A binder for this site on the RNA pseudouridine synthase RluA faces a surface of mixed chemistry. Much of it is made of loops, where arginines and lysines lie among aliphatic side chains, prolines and a tryptophan. The problem is to cover the nonpolar groups without leaving the neighboring charges cut off from both water and a partner.

The target sequence is: MSEYNPPDEPLNILYHDHELLLVDKPTGLLSVPGKGPELADCLISRIQAVFPDALGVHRLDRDTSGVMVFAMTRHAQRHLNLQFERRMVKKTYIARVFGKVAEREGRVDLPLIVDWPNRPKQHVNHETGKQAITDWKVLRYGENETRLRLTPQTGRSHQLRVHMLEIGHAILGDPFYATGPARDAPRLMLHAESIRVRHPDGGKGLTFKAKCQF

The starting design, a 70-residue minibinder, is: MKPLISEEKFNKLLKEYLEDAEQIYIGYIEGGIDEDFMLMHLKELTKDFVEYIDSEMYKNLKKQLEEEKQ

A model of the two together, with the target as the first chain:
């Protein structure tokens, strides 16, 4: 991880009010500061330069792009944290995976745990892994690839990336888990398409989307 | 008495944990992260460390039980 070169792009603000901020994270930018001083440039730091009171509540992987929600107050942060904890937040992702997925839809239910010798990589462990569940649906077939909508029911580290690998269809461009031709892509082909939350002020359900650029 | 994780293996893992923890602290004192993010990273590192040790101990327990059946 010696080569952190995050994009130098303006913030893409999707929505802003007194409690919420929705941003479209570009690929290659950390959500939060990483380990060590060279990994300080990240989405939350860039947001706080414009919105000093903004607070983080969840993360996307560095190379995953898409919609993220931020809290504008401590009240909002606590409210959103509880929503994530209770699995009330609904999220969909777009992925391009290697090869032709035979089934039109399915569920991956494989428990995950850190692969400590190769951290931060994750792997399946049926005896000691923690519950991880991903639903998927084919949107379109392409030349030796498949476009999927992924709906995670849990939020384990690298869950979508490992789950797609484990069904034989690694996400294109995945630097950790893709091998051979699957690695031949300009970026990780994973995008957080939509997020649905309850508004911290009044509890109204709101859905926000970020357009997938691949 | 046969421990489920050897002193040598535990010490190796502990060293790896401490090296990672030091990098998190360096990020904090050099101004790249605040105390909330330092604690968040430490909590995640500690969770991964404990889960890995637990997993290794469980594998060894299972192996010992299988050897006792013979």
């Amino acid at each position: 991880m010696s080569e952190y070169n995050p994009p130098d792009e303006p913030l893409n603000i999707l929505y802003h009010d007194h409690e919420l901020l929705l941003v479209d994270k570009p690929t290659g930018l950390l959500s939060v500061p990483g380990k060590g001083p060279e990994l300080a440039d990240c989405l939350i730091s860039r947001i706080q330069a414009v919105f000093p009171d903004a607070l983080g509540v969840h993360r996307l992987d560095r190379d995953t792009s898409g919609v993220m929600v931020f809290a504008m107050t401590r009240h909002a942060q606590r409210h959103l944290n509880l929503q994530f904890e209770r699995r009330m937040v609904k999220k969909t992702y777009i992925a391009r995976v290697f090869g032709k997925v035979a089934e039109r839809e399915g569920r991956v239910d494989l428990p995950l745990i850190v692969d400590w010798p190769n951290r931060p990589k994750q792997h399946v462990n049926h005896e000691t892994g923690k519950q991880a569940i991903t639903d998927w649906k084919v949107l379109r077939y392409g030349e030796n690839e498949t476009r999927l909508r992924l709906t995670p029911q849990t939020g384990r580290s690298h869950q979508l990336r490992v789950h797609m690998l484990e069904i034989g269809h690694a996400i294109l461009g995945d630097p950790f888990y893709a091998t051979g031709p699957a690695r031949d892509a300009p970026r990780l082909m994973l995008h957080a398409e939509s997020i649905r939350v309850r508004h911290p002020d009044g509890g109204k359900g709101l859905t926000f989307k970020a357009k997938c650029q691949f | 008495m046969k421990p489920l994780i050897s002193e040598e293996k535990f010490n190796k893992l502990l060293k790896e944990y401490l090296e990672d923890a030091e990098q998190i602290y360096i990020g904090y004192i050099e101004g790249g992260i605040d105390e909330d993010f330092m604690l968040m990273h430490l909590k995640e590192l500690t969770k991964d460390f404990v889960e890995y040790i637990d997993s290794e101990m469980y594998k060894n327990l299972k192996k010992q039980l299988e050897e006792e059946k013979q």

The binder meets the target with two helices and the loop between them. Each candidate is made from the template, meaning the best design so far, and is compared with it. All structures and effects on binding here are predictions, not measurements, and may be mistaken.

## Candidate 1: positions 17 and 41

The binder edits are Y to W at position 17, in the first helix, and H to L at position 41, in the second. Y17 rests on target W116, while H41 hydrogen-bonds to the backbone of target P33 and touches G34.

The pair is computed to be favorable and enters the template. The pose shifts, with W17 still on target W116 and L41 now against target R59. Binder E16 adds packing on W116, and the binder loop gains a hydrogen bond to target Q48. A broader ring and a nonpolar neighbor for the arginine's carbon chain may both help, but their effects cannot be separated.

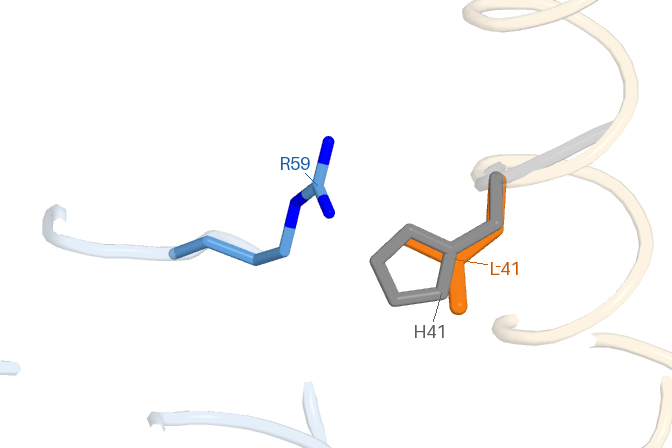
H to L at position 41 near target R59, with the old binder laid onto the new pose; the old side chain is gray, the new one orange and the target blue. Each close-up shows one of several predicted models, with close polar atoms joined by dashes; the description keeps to bonds found in a majority of the models.

## Candidate 2: positions 51 and 58

The second helix takes E to L at position 51 and Y to V at position 58. E51 lies against target I113 and K130 and forms a salt bridge with R156. Y58 covers target E127 and T128.

The predicted effect is negative. L51 retains only target I113, and V58 hardly reaches target E127. Losing a charge pair and the ring's coverage probably outweighs a new salt bridge from binder D48 to target K130.

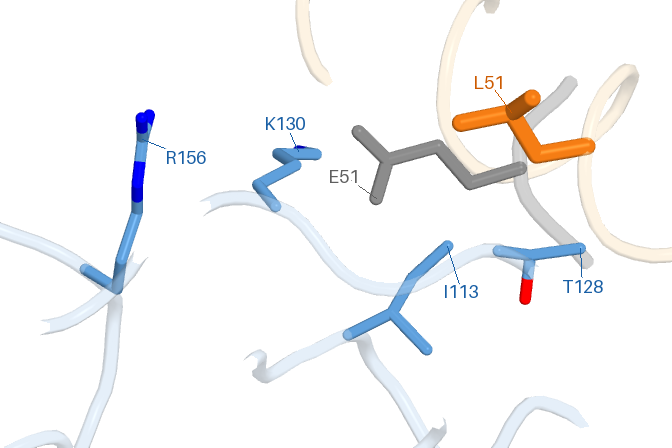
E to L at position 51, with target I113, T128, K130 and R156.

## Candidate 3: positions 16 and 41

This candidate combines E to Y at position 16 with L to A at position 41. E16 touches and hydrogen-bonds to target W116 and pairs with R119, while L41 leans on target R59.

The result is computed to be strongly unfavorable. The binder cannot be placed reliably, so its new contacts are unknown. Removing the carboxylate and shortening the leucine may undermine two separate parts of the interface.

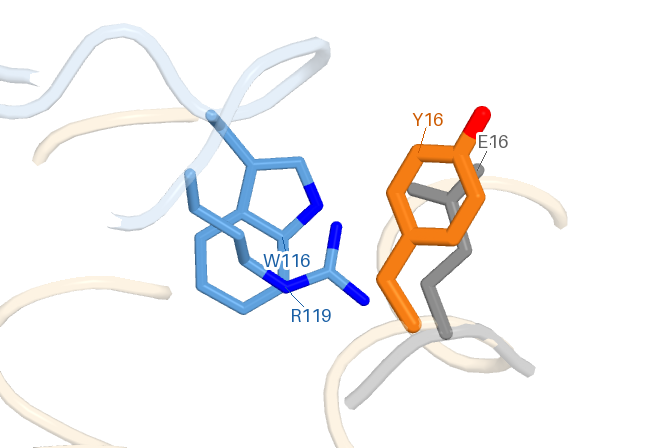
E to Y at position 16, laid onto the template's pose, with target W116 and R119.

## Candidate 4: positions 52 and 55

Two hydroxyls are removed by Y to F at position 52 and S to A at position 55. Y52 sits against target W116 and P117, and S55 touches and hydrogen-bonds to target T128.

The predicted effect is large and negative, and no dependable pose emerges. Alanine cannot make the serine's side-chain hydrogen bond, which is a plausible cause, although the tyrosine hydroxyl may also matter.

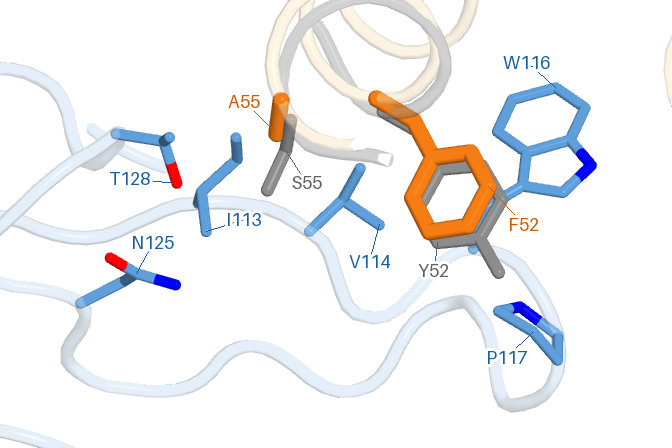
Y to F at position 52 and S to A at position 55, near target W116, P117 and T128.

## Candidate 5: positions 20 and 48

Here the edits are D to Q at position 20 and D to W at position 48. D20 forms a salt bridge with target R119, and D48 fits against target V114 and W116.

Together they are computed to be very unfavorable, leaving the binder's placement uncertain. Glutamine gives up the charge that complements the arginine, and tryptophan may be too large for the aspartate's space. Either could be responsible.

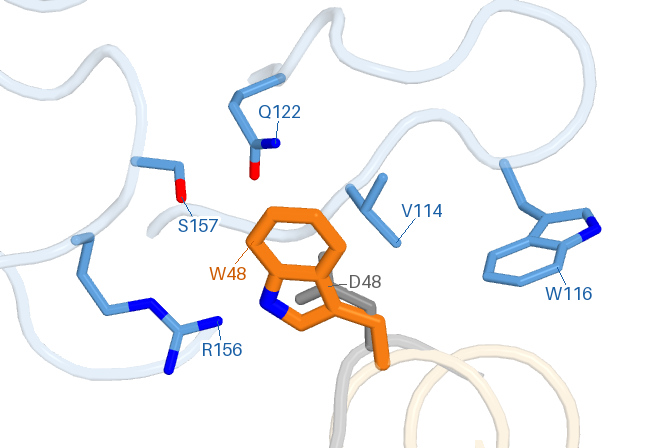
D to W at position 48, laid onto the template's pose, near target V114, W116 and R156.

## Candidate 6: positions 23 and 55

Q to D at position 23 accompanies S to Y at position 55. In the template, Q23 lies along target K35 and S55 hydrogen-bonds to target T128.

The predicted effect is sharply negative, with no trustworthy model of the complex. Tyrosine has a hydroxyl but holds it much farther from the backbone, so it probably cannot stand in for serine. The aspartate's share is unknown.

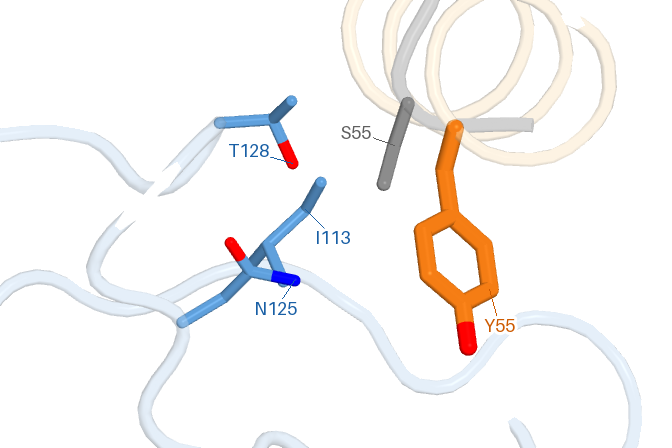
S to Y at position 55, with target I113, N125 and T128.

## Candidate 7: positions 13 and 55

The edits are L to S at position 13 and S to G at position 55. L13 only grazes target W116, whereas S55 has its hydrogen bond to target T128.

This pair is computed to be highly unfavorable, and the pose is again unresolved. Both edits could destabilize their helices. Three different replacements of S55 now share this outcome, which suggests that the serine matters, though each comes with a second edit.

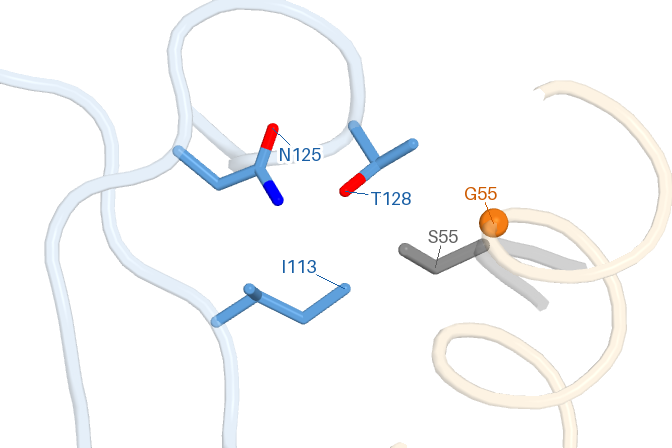
S to G at position 55, with target I113, N125 and T128.

## Candidate 8: positions 13 and 16

The first helix takes L to Y at position 13 and E to F at position 16. L13 is at the fringe of target W116, while E16 hydrogen-bonds to that tryptophan and pairs with target R119.

The predicted effect is strongly negative. With no reliable structure to inspect, one reading is that extra aromatic surface cannot replace the glutamate's polar interactions. Crowding by the two rings is also possible.

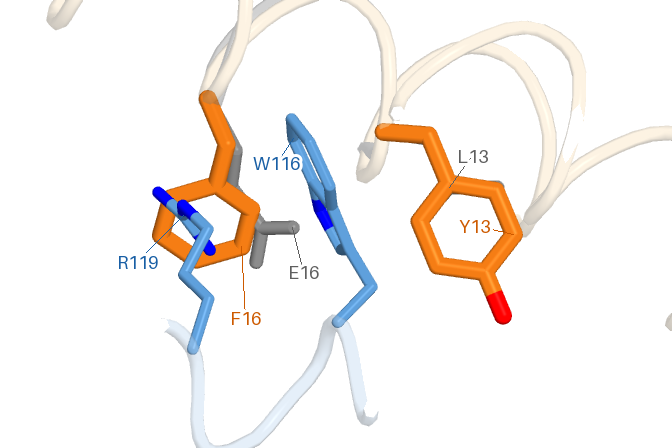
E to F at position 16 and L to Y at position 13, laid onto the template's pose, with target W116 and R119.

## Candidate 9: positions 23 and 41

This candidate carries Q to F at position 23 and L to F at position 41. Q23 contacts target K35, and L41 contacts target R59.

It is computed to be markedly unfavorable. F23 stays on K35, but F41 meets target V32, P33 and G34 instead of R59. The pose shifts, costing binder E16 its packing on target W116 and the loop its hydrogen bond to target Q48. The larger residue at 41 may be pushing the binder out of register.

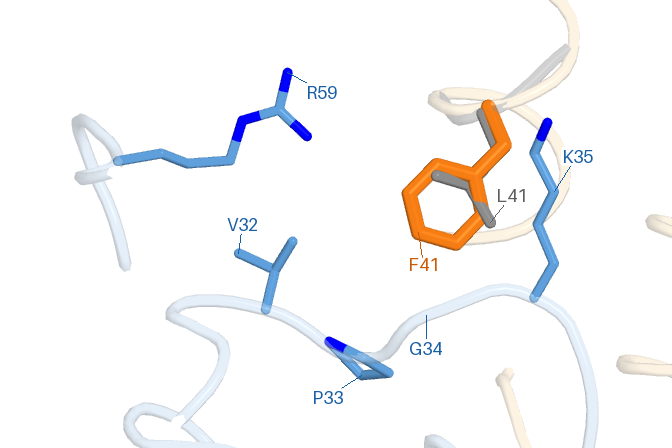
L to F at position 41, with the old binder laid onto the new pose, near target V32, P33, G34 and R59.

## Candidate 10: positions 23 and 32

Q to F at position 23 now comes with G to T at position 32, in the loop. Q23 touches target K35, and G32 makes a backbone hydrogen bond to target Q48.

The predicted effect is positive, and both edits are carried forward. F23 lies on K35, while T32 keeps the backbone bond and adds contact with target P33 and S45. Binder F37 also reaches target I44. Threonine plausibly fills space that glycine leaves empty, though neither edit is isolated. Since F23 is acceptable here, F41 is the likelier liability in candidate 9.

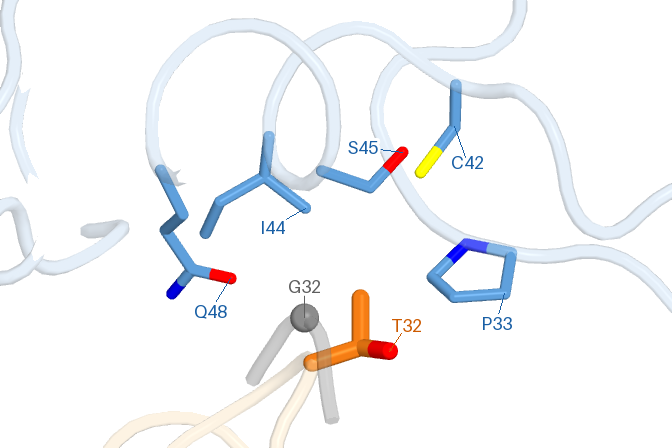
G to T at position 32, near target P33, I44, S45 and Q48.

## Candidate 11: positions 40 and 47

The second helix takes M to L at position 40 and K to Q at position 47. M40 just brushes target V57, and K47 sits near target R156.

The edits are computed to be favorable and join the template. L40 is still only marginally in touch with V57, and Q47 has no persistent target contact. The gain may come from relieving repulsion between lysine and arginine, although leucine could also help within the binder.

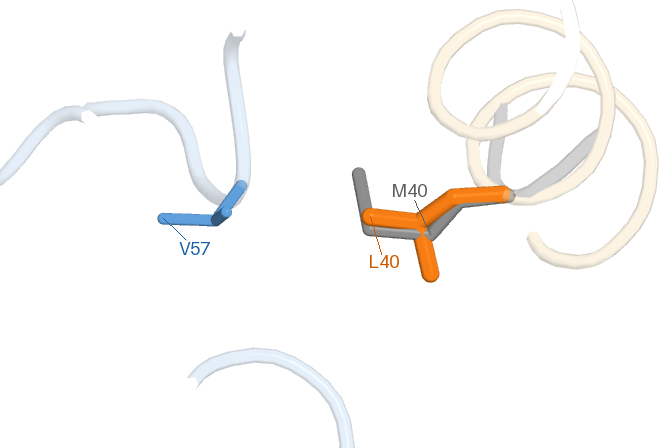
M to L at position 40, with target V57.

## Candidate 12: positions 27 and 51

The edits are G to N at position 27 and E to D at position 51. G27 has no regular partner on the target. E51 touches target I113 and K130 and pairs with R156.

Here the predicted effect is negative. D51 keeps the packing and moves its salt bridge to K130. N27 meets target P33, and binder F23 spreads onto target P33 and G34. These contacts offer no clear explanation.

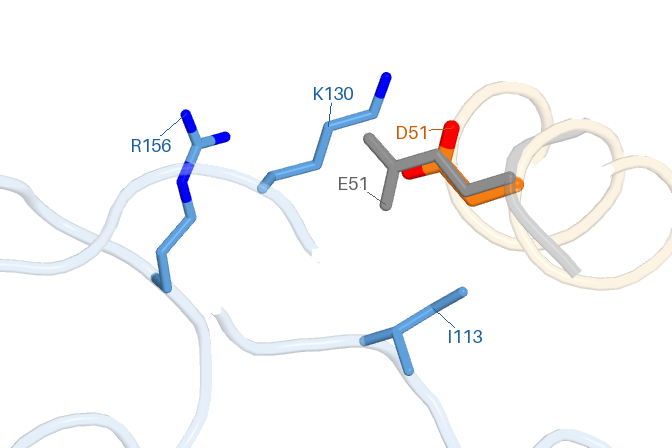
E to D at position 51, with target I113, K130 and R156.

## Candidate 13: positions 22 and 51

E to D at position 51 is paired this time with E to N at position 22. E22 makes no lasting target contact, and E51 meets target I113, K130 and R156.

The combination is computed to be about neutral, so the template stands. N22 remains unengaged, and D51 again bridges to target K130. Either acid apparently serves at 51. Provided the edit at 22 is silent, this points to N27 as the cost in candidate 12.

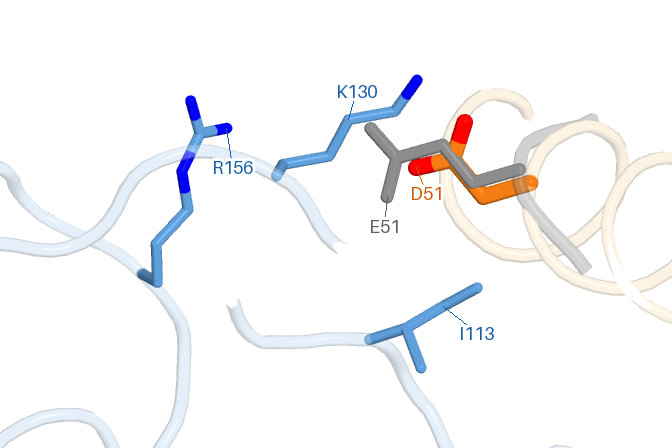
E to D at position 51, beside target I113, K130 and R156.

## Candidate 14: positions 16 and 27

The first helix takes E to G at position 16 and G to N at position 27. E16 touches and hydrogen-bonds to target W116, while G27 has no stable contact.

The candidate is computed to be unfavorable. G16 loses both interactions with the tryptophan and makes a backbone hydrogen bond to target R119, and N27 again meets target P33. The missing glutamate, a more flexible helix or the asparagine could each contribute.

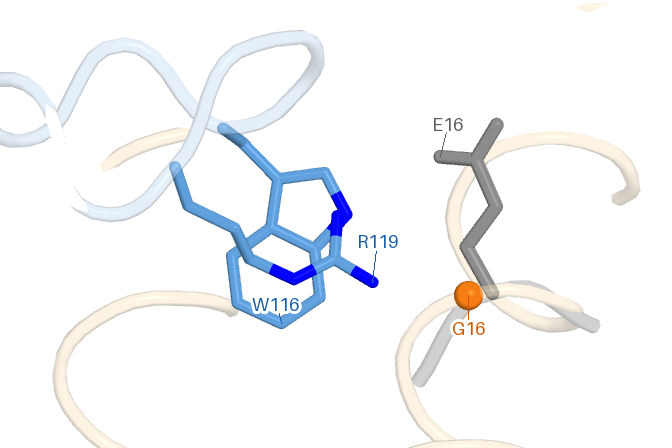
E to G at position 16, with target W116 and R119.

## Candidate 15: positions 16 and 62

E to W at position 16 is combined with K to R at position 62. E16 hydrogen-bonds to target W116, and K62 forms a salt bridge with target E127.

A negative effect is predicted. W16 lies across target W116, P117 and R119, and R62 preserves the salt bridge. The wider packing may not repay the glutamate's lost hydrogen bond, though the arginine could carry its own cost.

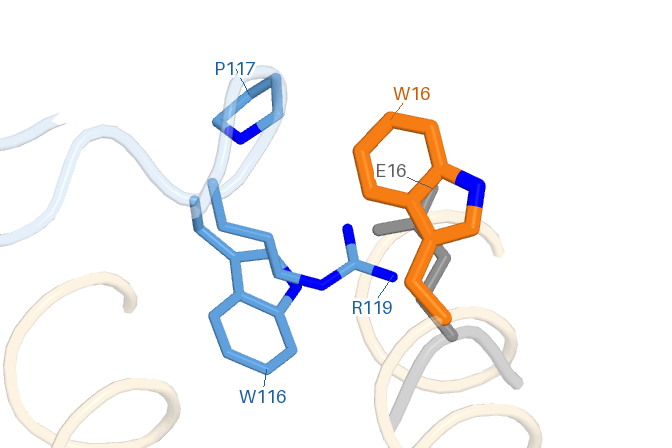
E to W at position 16, with target W116, P117 and R119.

## Candidate 16: positions 23 and 44

The edits are F to H at position 23 and E to D at position 44. F23 rests on target K35, and E44 pairs with target R59.

The predicted effect is roughly neutral, and neither edit is kept. H23 touches target P33, G34 and K35 and hydrogen-bonds to the backbone of the first two, while D44 retains the salt bridge. The new hydrogen bonds may merely offset the cost of taking polar groups out of water.

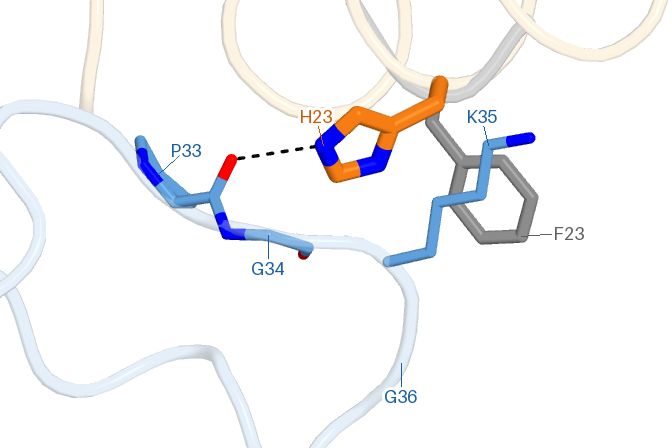
F to H at position 23, with target P33, G34, K35 and G36.

## Candidate 17: positions 33 and 51

This candidate has I to K at position 33, in the loop, and E to S at position 51. I33 lightly contacts target P33, and E51 engages target I113, K130 and R156.

It is computed to be unfavorable. K33 just reaches target R74, a like charge, and S51 keeps only target I113. Binder S55 also loses its hydrogen bond to target T128. These changes probably outweigh new polar contacts around the loop, including a salt bridge from binder D36 to target R78.

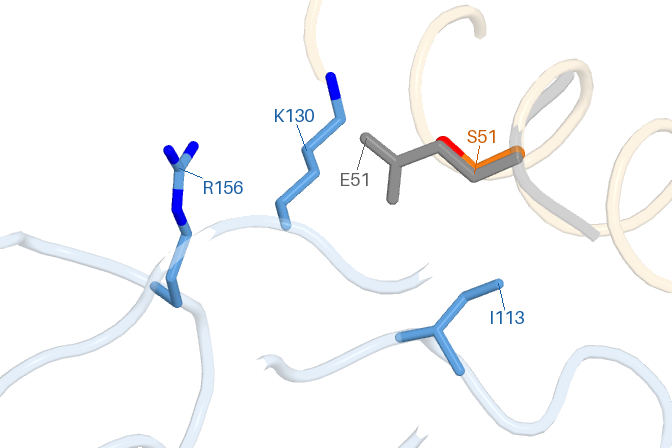
E to S at position 51, with target I113, K130 and R156.

## Candidate 18: positions 33 and 62

I to Q at position 33 accompanies K to R at position 62. I33 skims target P33, and K62 pairs with target E127.

The predicted effect is strongly negative. Q33 makes faint contact with target V32 and P33, and R62 keeps its salt bridge. Elsewhere, binder T32 loses its hydrogen bond to target Q48, and binder F37 and E16 lose their packing on target I44 and W116, respectively. Isoleucine may help hold the loop in shape, but neither edit is tested alone.

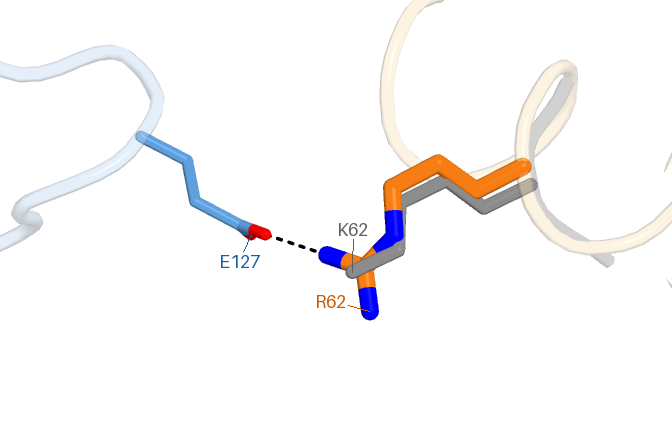
K to R at position 62, with target E127.

## The resulting design and its interface

The best design overall is candidate 11, computed to be far more favorable than the start. It carries W17 and L41 from candidate 1, F23 and T32 from candidate 10, and its own L40 and Q47. Its interface is predicted with confidence.

Its sequence is: MKPLISEEKFNKLLKEWLEDAEFIYIGYIEGTIDEDFMLLLLKELTQDFVEYIDSEMYKNLKKQLEEEKQ

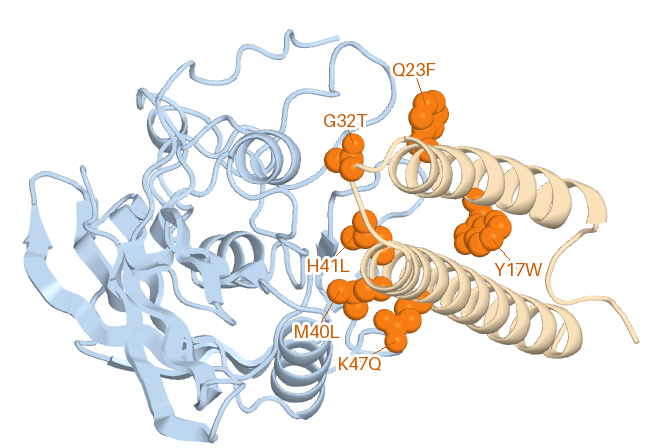
The whole final complex, with the target pale blue, the binder pale orange and the side chains that differ from the start as orange spheres.

The predictions favor a binder that surrounds target W116, using aromatic and aliphatic side chains at binder positions 17, 45, 49 and 52, a compact D48, and a hydrogen bond from E16. Nearby, they favor the small hydroxyl of binder S55 against target T128, with binder Y58 alongside. At the other end of the site, binder F37 covers the patch around target V32, I44 and V57, and the loop's T32 meets target P33, S45 and Q48. Leucine at 41 suits target R59, and a ring at 23, phenylalanine or histidine, suits target K35.

The favored charges complement the target's. Binder D20 faces target K35 and R119, binder D34 and D36 face target R74, and binder K62 faces target E127. An acid at 44 pairs with target R59 and one at 51 with target R156 or K130, and either length appears acceptable. A neutral residue at 47 avoids a like charge near target R156.

Because the edits come in pairs, single-position preferences remain inferences. With that caution, the predictions argue against replacing binder E16, I33 or S55, removing the acid at 51, or introducing asparagine at 27, alanine or phenylalanine at 41, tryptophan at 48 or arginine at 62. They favor added packing where it leaves the binder's main hydrogen bonds and charge pairs intact.